Supplementary Note: Sequence variants of a 64-residue minibinder against a MarR family transcriptional regulator

The target is a transcriptional regulator of the MarR family from *Acidisarcina polymorpha*; the sequence shown may be one domain of it.

Target sequence: MKRGLQLLRERLDEVLRPYGITSAQLHVLGALDRDPGISGAKLARTCQVTPQTTQVLLRGIEAKGLVIRSPHPENGRILLARLTPSGKRILARSRAALGEIYTQMLDGFADDEVHTLETLLSRCLSNLDAVNQK

Starting binder sequence: PLSEEFRKELKEFLEDNNVKEEAFEEFLKEYEEKHGDSPKTSVRALLIFKVRWRFMRLNGFFFV

Computed backbone of the complex, before any changes:
């Protein structure tokens, strides 16, 4: 299981190399796309990294022109990050490329095997959601 | 020629998970460009799209 996740991460980084971003930076871009007003603290929690690591990742993608940072309208001490048009384009291309990794991971599976996997993953998520509700 | 069962399954997944149809349509277009545009390819594409969605939720990452 650990080895499987390491292989997936390595494949992600290979696929992302032409775009000049890492999988960690892509995770940040995706979080910003879903929640443009997300705070730095919430972004760090969402991406499962430290606030310090979040700032390193943000500086890297800002230097590439993929995000811009601006003061929060209600609290100027808070900087909000949002995607630039270039950032949205890179995110879209990266999502398409990573989708192909998922397709390759399922290569050789029969349709009923893919269906079973989807069902089992859905059950795992439902069980985790039920624990979180208690 | 997409079946009624396929359209029903797609509609239910999109509604249950609050996913925009445009997201699936974009995925399907790219998938068909690489794998062909038969109805069988569309069915498999939906299965893969669902698994991808479940993985993203399970791992808390956008793509994993």
């Amino acid at each position: 299981m650990k080895r499987g996740l390491q292989l997936l991460r390595e494949r992600l980084d290979e696929v992302l190399r032409p775009y000049g971003i890492t999988s960690a930076q892509l995770h940040v871009l995706g979080a910003l796309d879903r929640d443009p007003g997300i705070s730095g603290a919430k972004l760090a929690r969402t991406c499962q990294v430290t606030p310090q690591t979040t700032q390193v990742l943000l500086r890297g993608i800002e230097a590439k022109g993929l995000v811009i940072r601006s003061p929060h309208p209600e609290n100027g001490r808070i900087l909000l990050a949002r995607l630039t048009p270039s950032g949205k384009r890179i995110l879209a291309r990266s999502r398409a490329a990573l989708g192909e990794i998922y397709t390759q991971m399922l290569d050789g599976f029969a349709d009923d095997e893919v269906h079973t996997l989807e069902t089992l993953l859905s059950r795992c998520l439902s069980n985790l959601d039920a624990v979180n509700q208690k | 020629p997409l079946s009624e069962e396929f359209r029903k399954e797609l509609k239910e997944f999109l509604e249950d998970n609050n996913v925009k149809e445009e997201a699936f349509e974009e995925f399907l277009k790219e998938y068909e460009e690489k794998h062909g545009d038969s109805p069988k390819t569309s069915v498999r594409a939906l299965l893969i799209f669902k698994v991808r969605w479940r993985f993203m939720r399970l791992n808390g990452f956008f793509f994993v």

Structures and binding effects alike are computed, the latter from how a structure prediction model scores each interface, and none is measured.

Variant 1. The interface with the target after p.Arg57Tyr is plausibly about as stable as before. Binder residue 57 lies near the end of helix 3, where Arg57 rests against target Leu125 and forms a salt bridge with target Asp129. Tyr57 keeps the Leu125 contact but cannot replace the ion pair. The aromatic ring may compensate at the greasy leucine for the charge lost. The starting design remains the baseline.

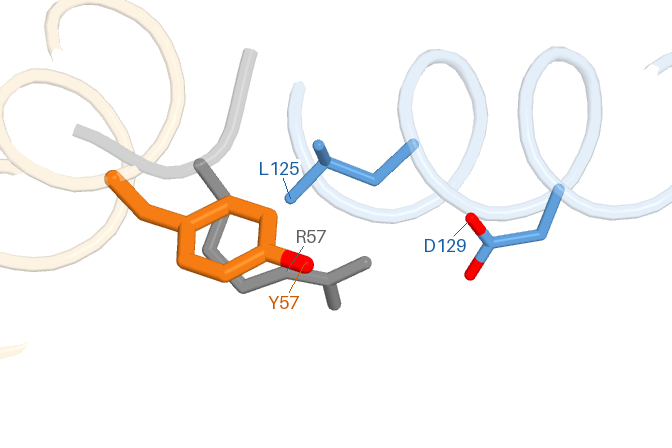
Close-up of p.Arg57Tyr with target residues Leu125 and Asp129 (old side chain gray, new one orange, target residues blue). Only one of the repeated predictions is pictured each time, with dashes for its possible hydrogen bonds; the text goes by what most predictions agree on, which may be fewer bonds.

Variant 2. The triple mutation p.Glu30Asn, p.Arg52Gln and p.Phe63Asn, compared with the starting design, is predicted to enhance affinity for the target. On helix 2, residue 30 makes only marginal contact with target Ala96 before and after. On helix 3, Arg52 lies against target Gly99 and Tyr102, and Gln52 retains only the tyrosine. In the C-terminal tail, Phe63 just grazes target Arg95, whereas Asn63 hydrogen-bonds to target Arg9. That new polar contact may contribute, but the whole pose shifts and the three mutations are not separated. All three enter the new baseline.

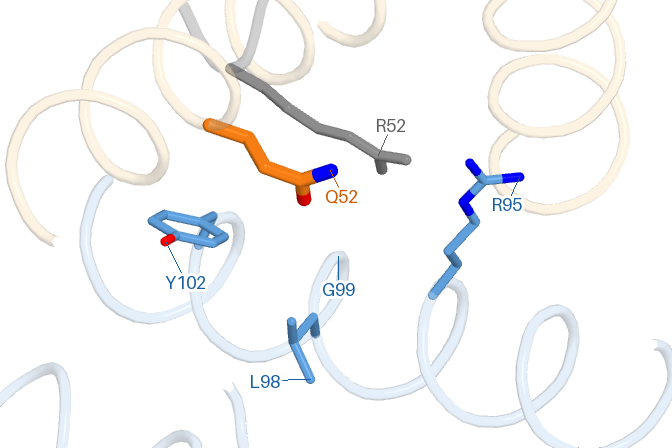
Close-up of p.Arg52Gln with target residues Arg95, Leu98, Gly99 and Tyr102.

Variant 3. Swap in p.Phe55Leu and the binder ends up, by prediction, binding much like the baseline. Phe55, in the middle of helix 3, sits among target Leu5, Leu8, Tyr102, Met105 and Leu121. Leu55 gives up Leu5 and keeps the other four. Elsewhere, binder Val51 gains target Leu117 while binder His35 loses its hydrogen bond to target Glu100. A smaller hydrophobic side chain apparently still satisfies this nonpolar pocket. The mutation is not carried forward.

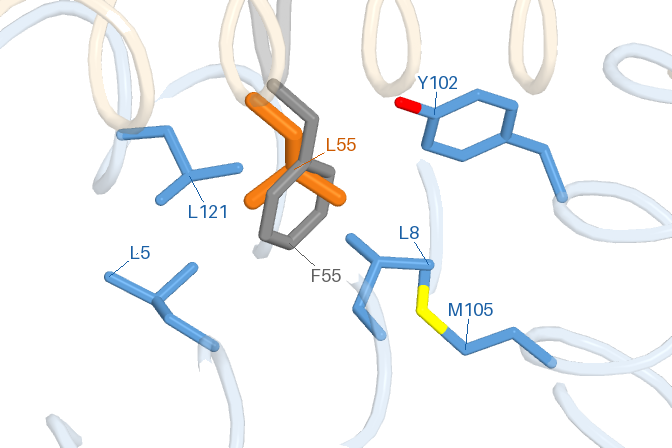
Close-up of p.Phe55Leu with target residues Leu5, Leu8, Tyr102, Met105 and Leu121.

Variant 4. The double mutation p.Phe27Leu and p.Arg57Leu seems to diminish affinity severely, as far as the model can tell. In the baseline, Phe27 on helix 2 lies against target Gly99, and Arg57 on helix 3 touches target Leu125 and pairs with target Asp129. With both leucines in place, the model no longer settles on a reliable placement, so no new contacts can be read. Losing the aromatic ring at 27 and the charge at 57 may both matter, and this variant cannot divide the blame. The baseline stands.

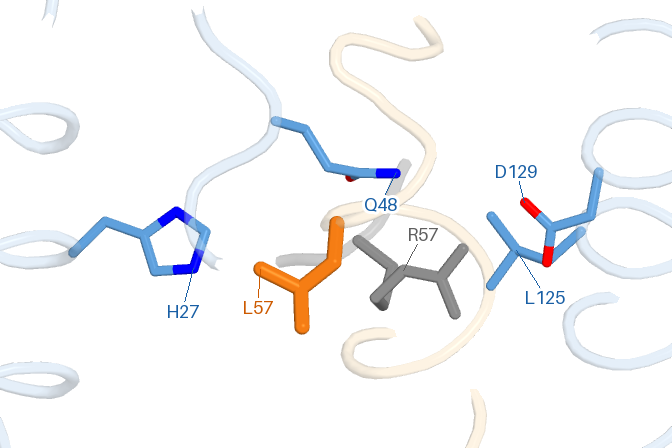
Close-up of p.Arg57Leu, the variant laid onto the earlier design's pose, with target residues His27, Gln48, Leu125 and Asp129.

Variant 5. The interface with the target after p.Phe27Glu is plausibly far less stable. This is the same helix 2 position, now changed alone, and Phe27 again starts out against target Gly99. With Glu27 the model once more finds no dependable placement, leaving no contacts to compare. A charged side chain is probably a poor substitute for an aromatic one at a spot that offers it no evident partner. The baseline keeps Phe27.

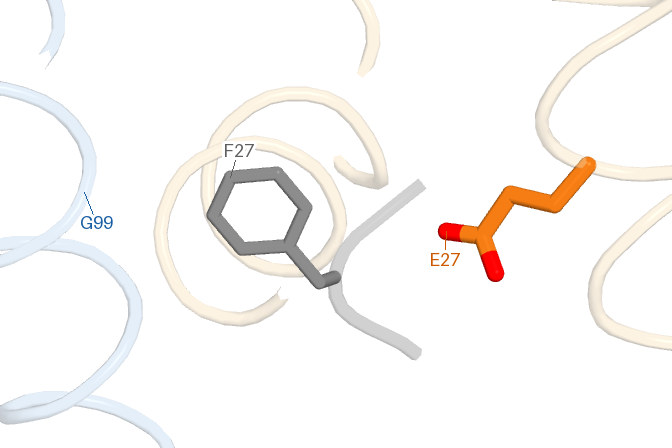
Close-up of p.Phe27Glu, the variant laid onto the earlier design's pose, with target residue Gly99.

Variant 6. p.Asn18Asp, compared with the baseline, is predicted to enhance affinity for the target. Residue 18 is in the loop between helices 1 and 2, where Asn18 has no lasting contact with the target. Asp18 comes within marginal reach of target Arg34, and its negative charge plausibly suits that positive neighbor. The gain comes despite binder Phe61 losing its contacts with target Leu125 and Leu128. Asp18 joins the baseline.

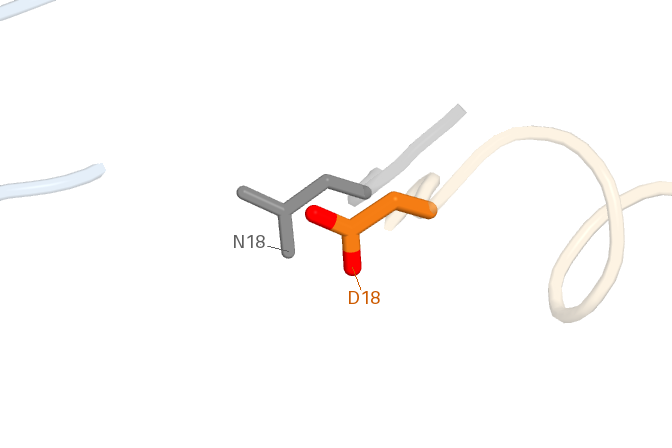
Close-up of p.Asn18Asp, with no target residue close enough to be drawn.

Variant 7. Swap in p.Phe62His and the binder ends up, in the model, a stronger binder. Phe62, in the C-terminal tail, lies against target His27. His62 leaves that contact and only skims target Arg34, while the neighboring binder Phe61 picks up target Leu12, Ser23 and Leu26. The benefit may therefore be indirect, with a more polar residue at 62 accompanying a better-buried Phe61. His62 is carried forward.

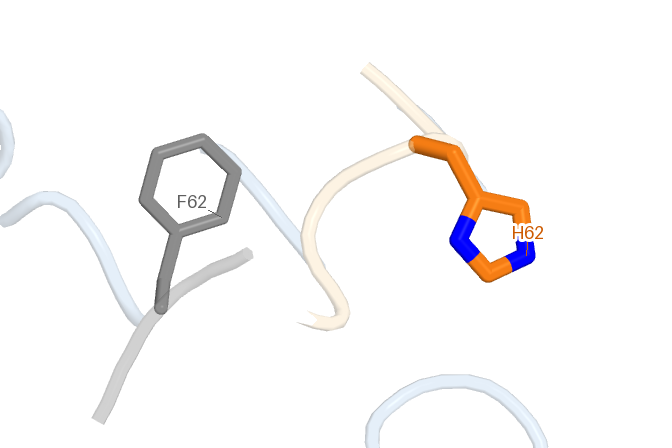
Close-up of p.Phe62His, the old binder laid onto the new pose, with no target residue close enough to be drawn.

Variant 8. p.Asn17Tyr seems to diminish affinity by a large margin, according to the prediction. Asn17, at the end of helix 1, has no steady target contact, and Tyr17 achieves only a glancing one with target Ser122. Meanwhile binder Glu26 loses its salt bridge with target Arg95, His35 its hydrogen bond to target Glu100, and Phe61 its contact with target Leu12. Binder Lys34 does gain a salt bridge with Glu100, and Phe61 reaches target Arg9. The bulky ring perhaps disturbs the surrounding fit more than it contributes. Asn17 stays in the baseline.

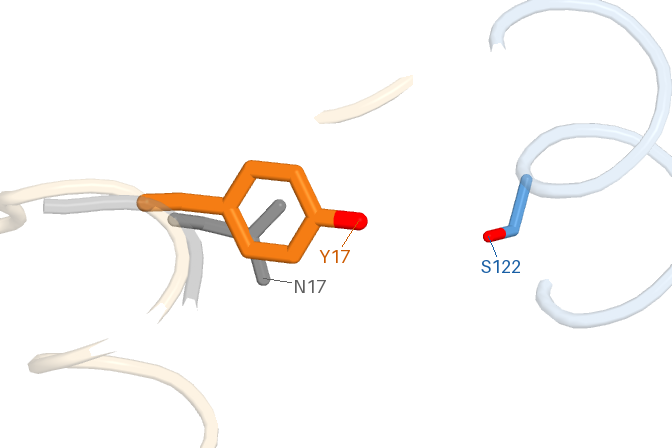
Close-up of p.Asn17Tyr with target residue Ser122.

Variant 9. The interface with the target after the double mutation p.Ala23Leu and p.Val43His is plausibly more stable. Ala23, on helix 2, has no steady contact, whereas Leu23 lies along target Arg95. Val43, at the start of helix 3, grazes target Asp111, and His43 touches nothing consistently. Binder Lys34 now pairs with target Glu100, replacing the hydrogen bond from His35. Binder Lys20 also settles against target Arg34 despite their like charges, while Phe61 loses Leu26 and Asn63 loses its hydrogen bond to the backbone of target Thr46. The larger Leu23 offers a plausible reason, but the two mutations are not tested apart. Both enter the baseline.

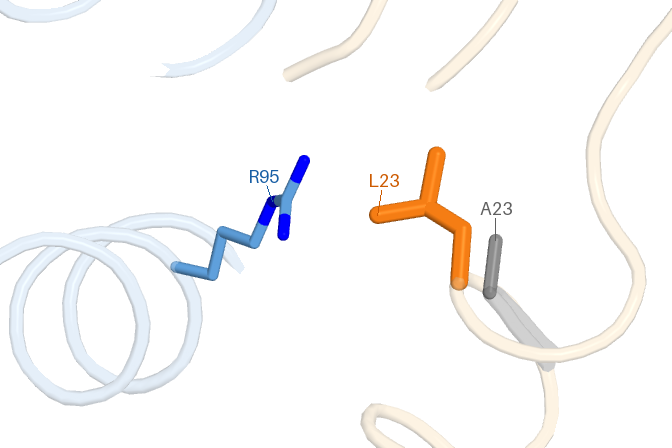
Close-up of p.Ala23Leu with target residue Arg95.

Variant 10. The double mutation p.Asp18Asn and p.Gln52Glu, compared with the baseline, is predicted to reduce affinity for the target. Asp18 now forms both a salt bridge and a backbone hydrogen bond with target Arg34, and Asn18 keeps only the latter. On helix 3, Gln52 touches target Leu98 and Tyr102, while Glu52 retains just the tyrosine. The salt bridge between binder Glu26 and target Arg95 also disappears, although binder Asn63 gains contacts with target His27 and Ala31. Loss of the charge pairing at 18 is a reasonable suspect, but the effects remain combined. Neither mutation is kept.

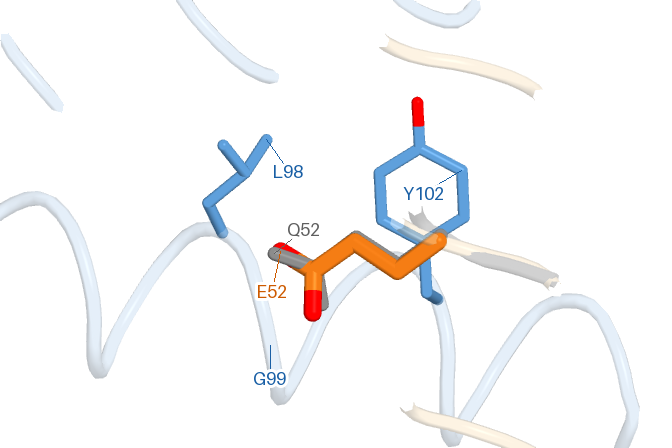
Close-up of p.Gln52Glu with target residues Leu98, Gly99 and Tyr102.

Variant 11. Swap in p.Phe61Leu and the binder ends up, by prediction, binding about as the baseline does. In the tail, Phe61 touches target Arg9, Ser23 and His27, and Leu61 loses only the arginine. Binder Gly60 and Asn63 gain backbone hydrogen bonds to His27, and His62 gains one to the backbone of target Thr46. Against this, the Glu26 salt bridge with target Arg95 is lost. These gains and losses may offset one another, with either hydrophobic side chain acceptable. The baseline keeps Phe61.

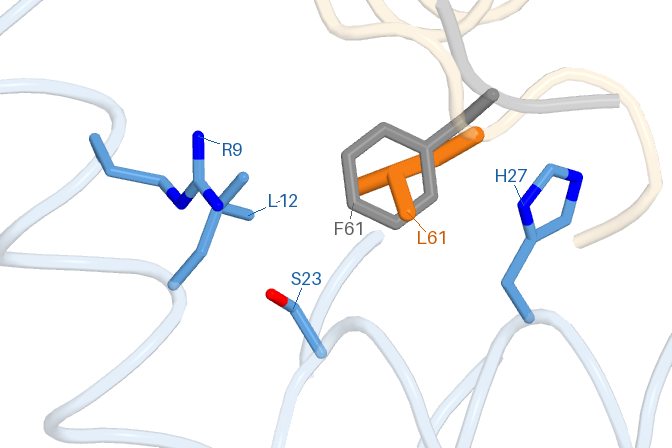
Close-up of p.Phe61Leu with target residues Arg9, Leu12, Ser23 and His27.

Variant 12. p.Asn17Tyr, now placed in the updated baseline, seems to diminish affinity greatly in the model. Asn17 still has no steady partner at the end of helix 1, and Tyr17 only brushes target Leu125. The salt bridge between binder Glu26 and target Arg95 is lost again, as is the contact of binder Gln52 with target Leu98. Asn63 gains target Ala31. As before, a large aromatic side chain seems to bring more disruption than contact here. The baseline is unchanged.

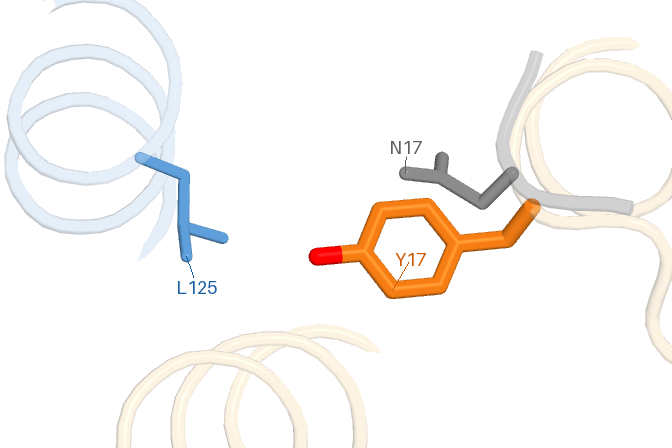
Close-up of p.Asn17Tyr with target residue Leu125.

Variant 13. The interface with the target after the double mutation p.Leu47Gln and p.Phe61Leu is plausibly less stable. Leu47, on helix 3, lies against target Asp111, Val114 and His115, and Gln47 holds only the valine. Leu61 retains Phe61's contacts with target Arg9, Ser23 and His27. Because p.Phe61Leu alone is predicted to be neutral, suspicion falls on residue 47, where a polar side chain probably suits Val114 less well. Neither mutation is carried forward.

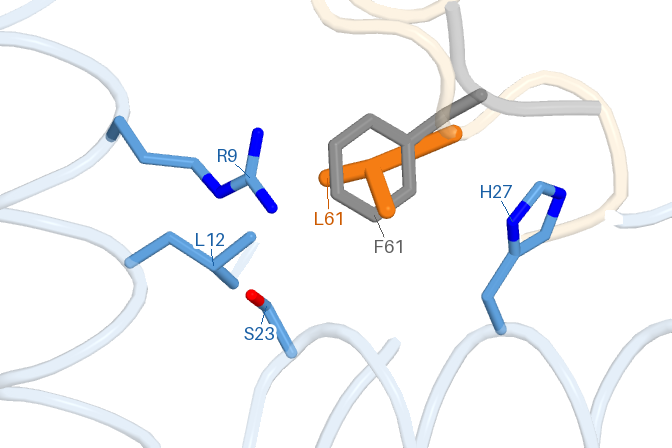
Close-up of p.Phe61Leu with target residues Arg9, Leu12, Ser23 and His27.

Variant 14. The triple mutation p.Glu33Ala, p.Leu47Gln and p.Phe61Leu, compared with the baseline, is predicted to reduce affinity for the target. Residue 33, on helix 2, has no steady target contact as either glutamate or alanine. Gln47 again keeps target Val114 and loses Asp111, though this time it hydrogen-bonds to target His115. Leu61 preserves the contacts of Phe61. The result again fits a preference for a hydrophobic residue at 47, and the new hydrogen bond does not appear to make up for its loss. The baseline stands.

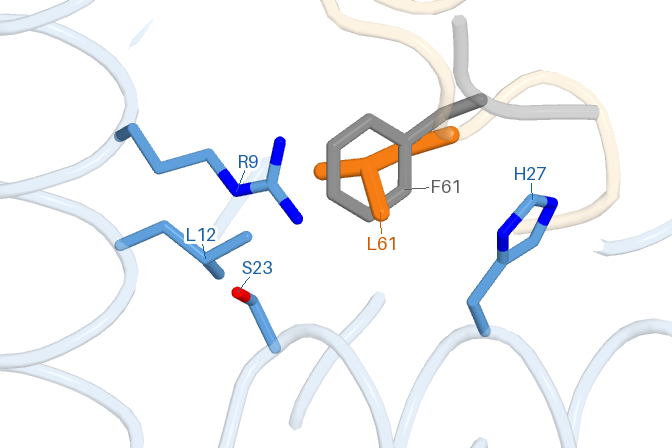
Close-up of p.Phe61Leu with target residues Arg9, Leu12, Ser23 and His27.

Variant 15. Swap in p.Asp16Lys and the binder ends up, as modelled, binding about as well as the baseline. Residue 16 is near the end of helix 1 and has no steady target contact with either side chain, so even a reversal of charge has little to act on. The one change noted is that binder Val51 gains target Val114. Asp16 remains in the baseline.

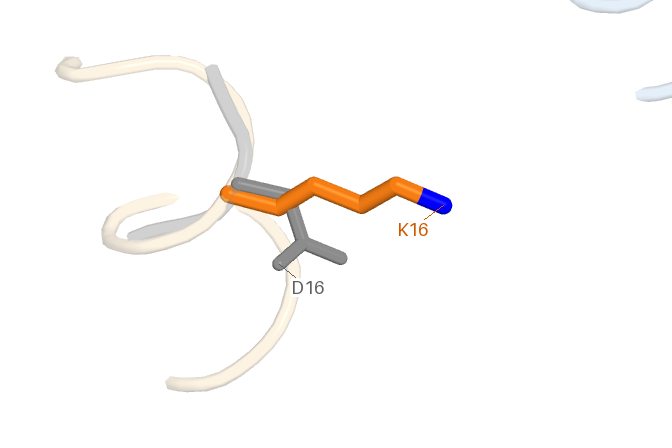
Close-up of p.Asp16Lys, with no target residue close enough to be drawn.

Variant 16. p.Arg54Val seems to diminish affinity drastically, according to the model. On helix 3, Arg54 forms a salt bridge with target Glu118 and also lies against target Leu121, Ser122 and Leu125. Val54 keeps only Leu121. Binder Leu58 gains Leu121 and the tail finds some new contacts, but the Glu26 salt bridge with target Arg95 is lost. A short, uncharged side chain can neither pair with Glu118 nor span the same surface, which probably explains much of the drop. Arg54 is retained.

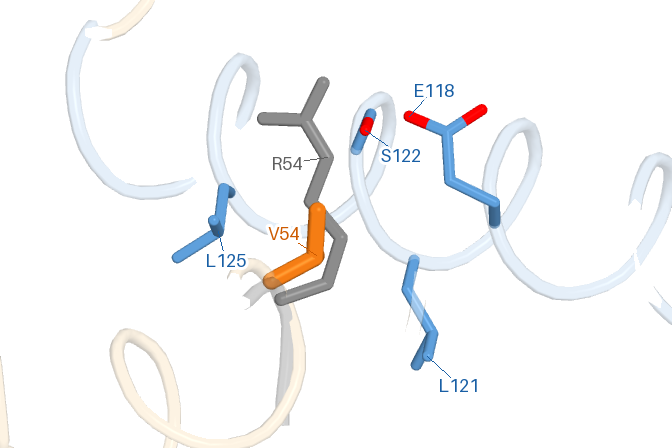
Close-up of p.Arg54Val with target residues Glu118, Leu121, Ser122 and Leu125.

Variant 17. The interface with the target after the triple mutation p.Phe55Leu, p.Arg57Lys and p.Asn59Leu is plausibly about as stable as before. Leu55 keeps target Tyr102, Met105 and Leu121 and adds Leu8. Lys57 maintains the contact with target Leu125 that Arg57 has in this baseline. At the end of helix 3, Asn59 gives up its backbone hydrogen bond to target Arg9, while Leu59 reaches target Leu5 and Leu8. The added hydrophobic contact may balance the lost hydrogen bond. None of the three is carried forward.

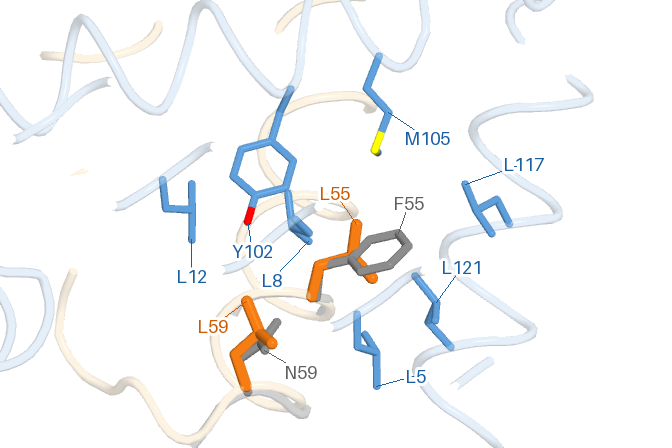
Close-up of p.Phe55Leu and p.Asn59Leu with target residues Leu5, Leu8, Leu12, Tyr102, Met105, Leu117 and Leu121.

The best design overall is therefore the one established by variant 9. It carries p.Asn18Asp, p.Ala23Leu, p.Glu30Asn, p.Val43His, p.Arg52Gln, p.Phe62His and p.Phe63Asn, and is predicted to bind far better than the starting design.

Final binder sequence: PLSEEFRKELKEFLEDNDVKEELFEEFLKNYEEKHGDSPKTSHRALLIFKVQWRFMRLNGFHNV

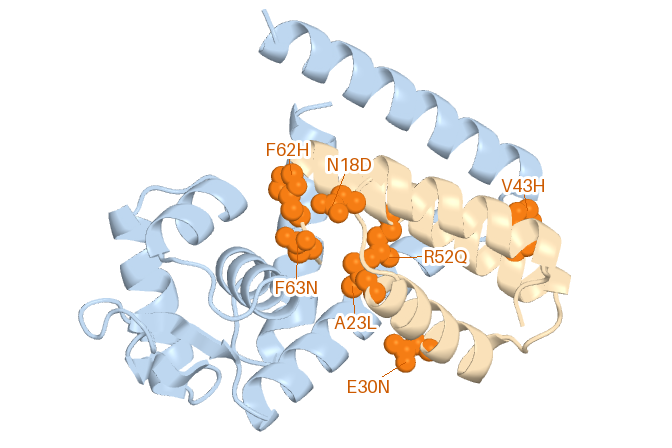
The whole final complex, target pale blue and binder pale orange, with the side chains that differ from the start shown as orange spheres.

Taken together, the predictions favor a binder whose helix 3 presents hydrophobic side chains to the target's nonpolar surface, flanked by charges that match their partners. Position 55 accepts phenylalanine or leucine against Tyr102, Met105 and Leu121, and position 47 appears to favor leucine over glutamine, though glutamine is tested only alongside other mutations. Position 54 calls for a long, positively charged residue that can pair with Glu118 and cover the neighboring leucines; valine is a poor replacement. Position 57 is more forgiving beside Leu125: tyrosine is tolerated alone, and lysine in combination.

On helix 2, phenylalanine at 27 is best left alone, since glutamate fails by itself and leucine fails in company with another mutation. Leucine at 23 arrives in an improved pair, so its own share is uncertain. Near the target's Arg34, an aspartate at 18 is favored. In the tail, histidine is preferred to phenylalanine at 62, while 61 accepts phenylalanine or leucine. Tyrosine at 17 is to be avoided, having failed in two backgrounds, whereas position 16 seems indifferent to charge. The broader lesson is to match charge at the target's arginines and acidic residues, keep hydrophobic side chains on its leucine-rich surface, and avoid adding bulk where it gains little contact.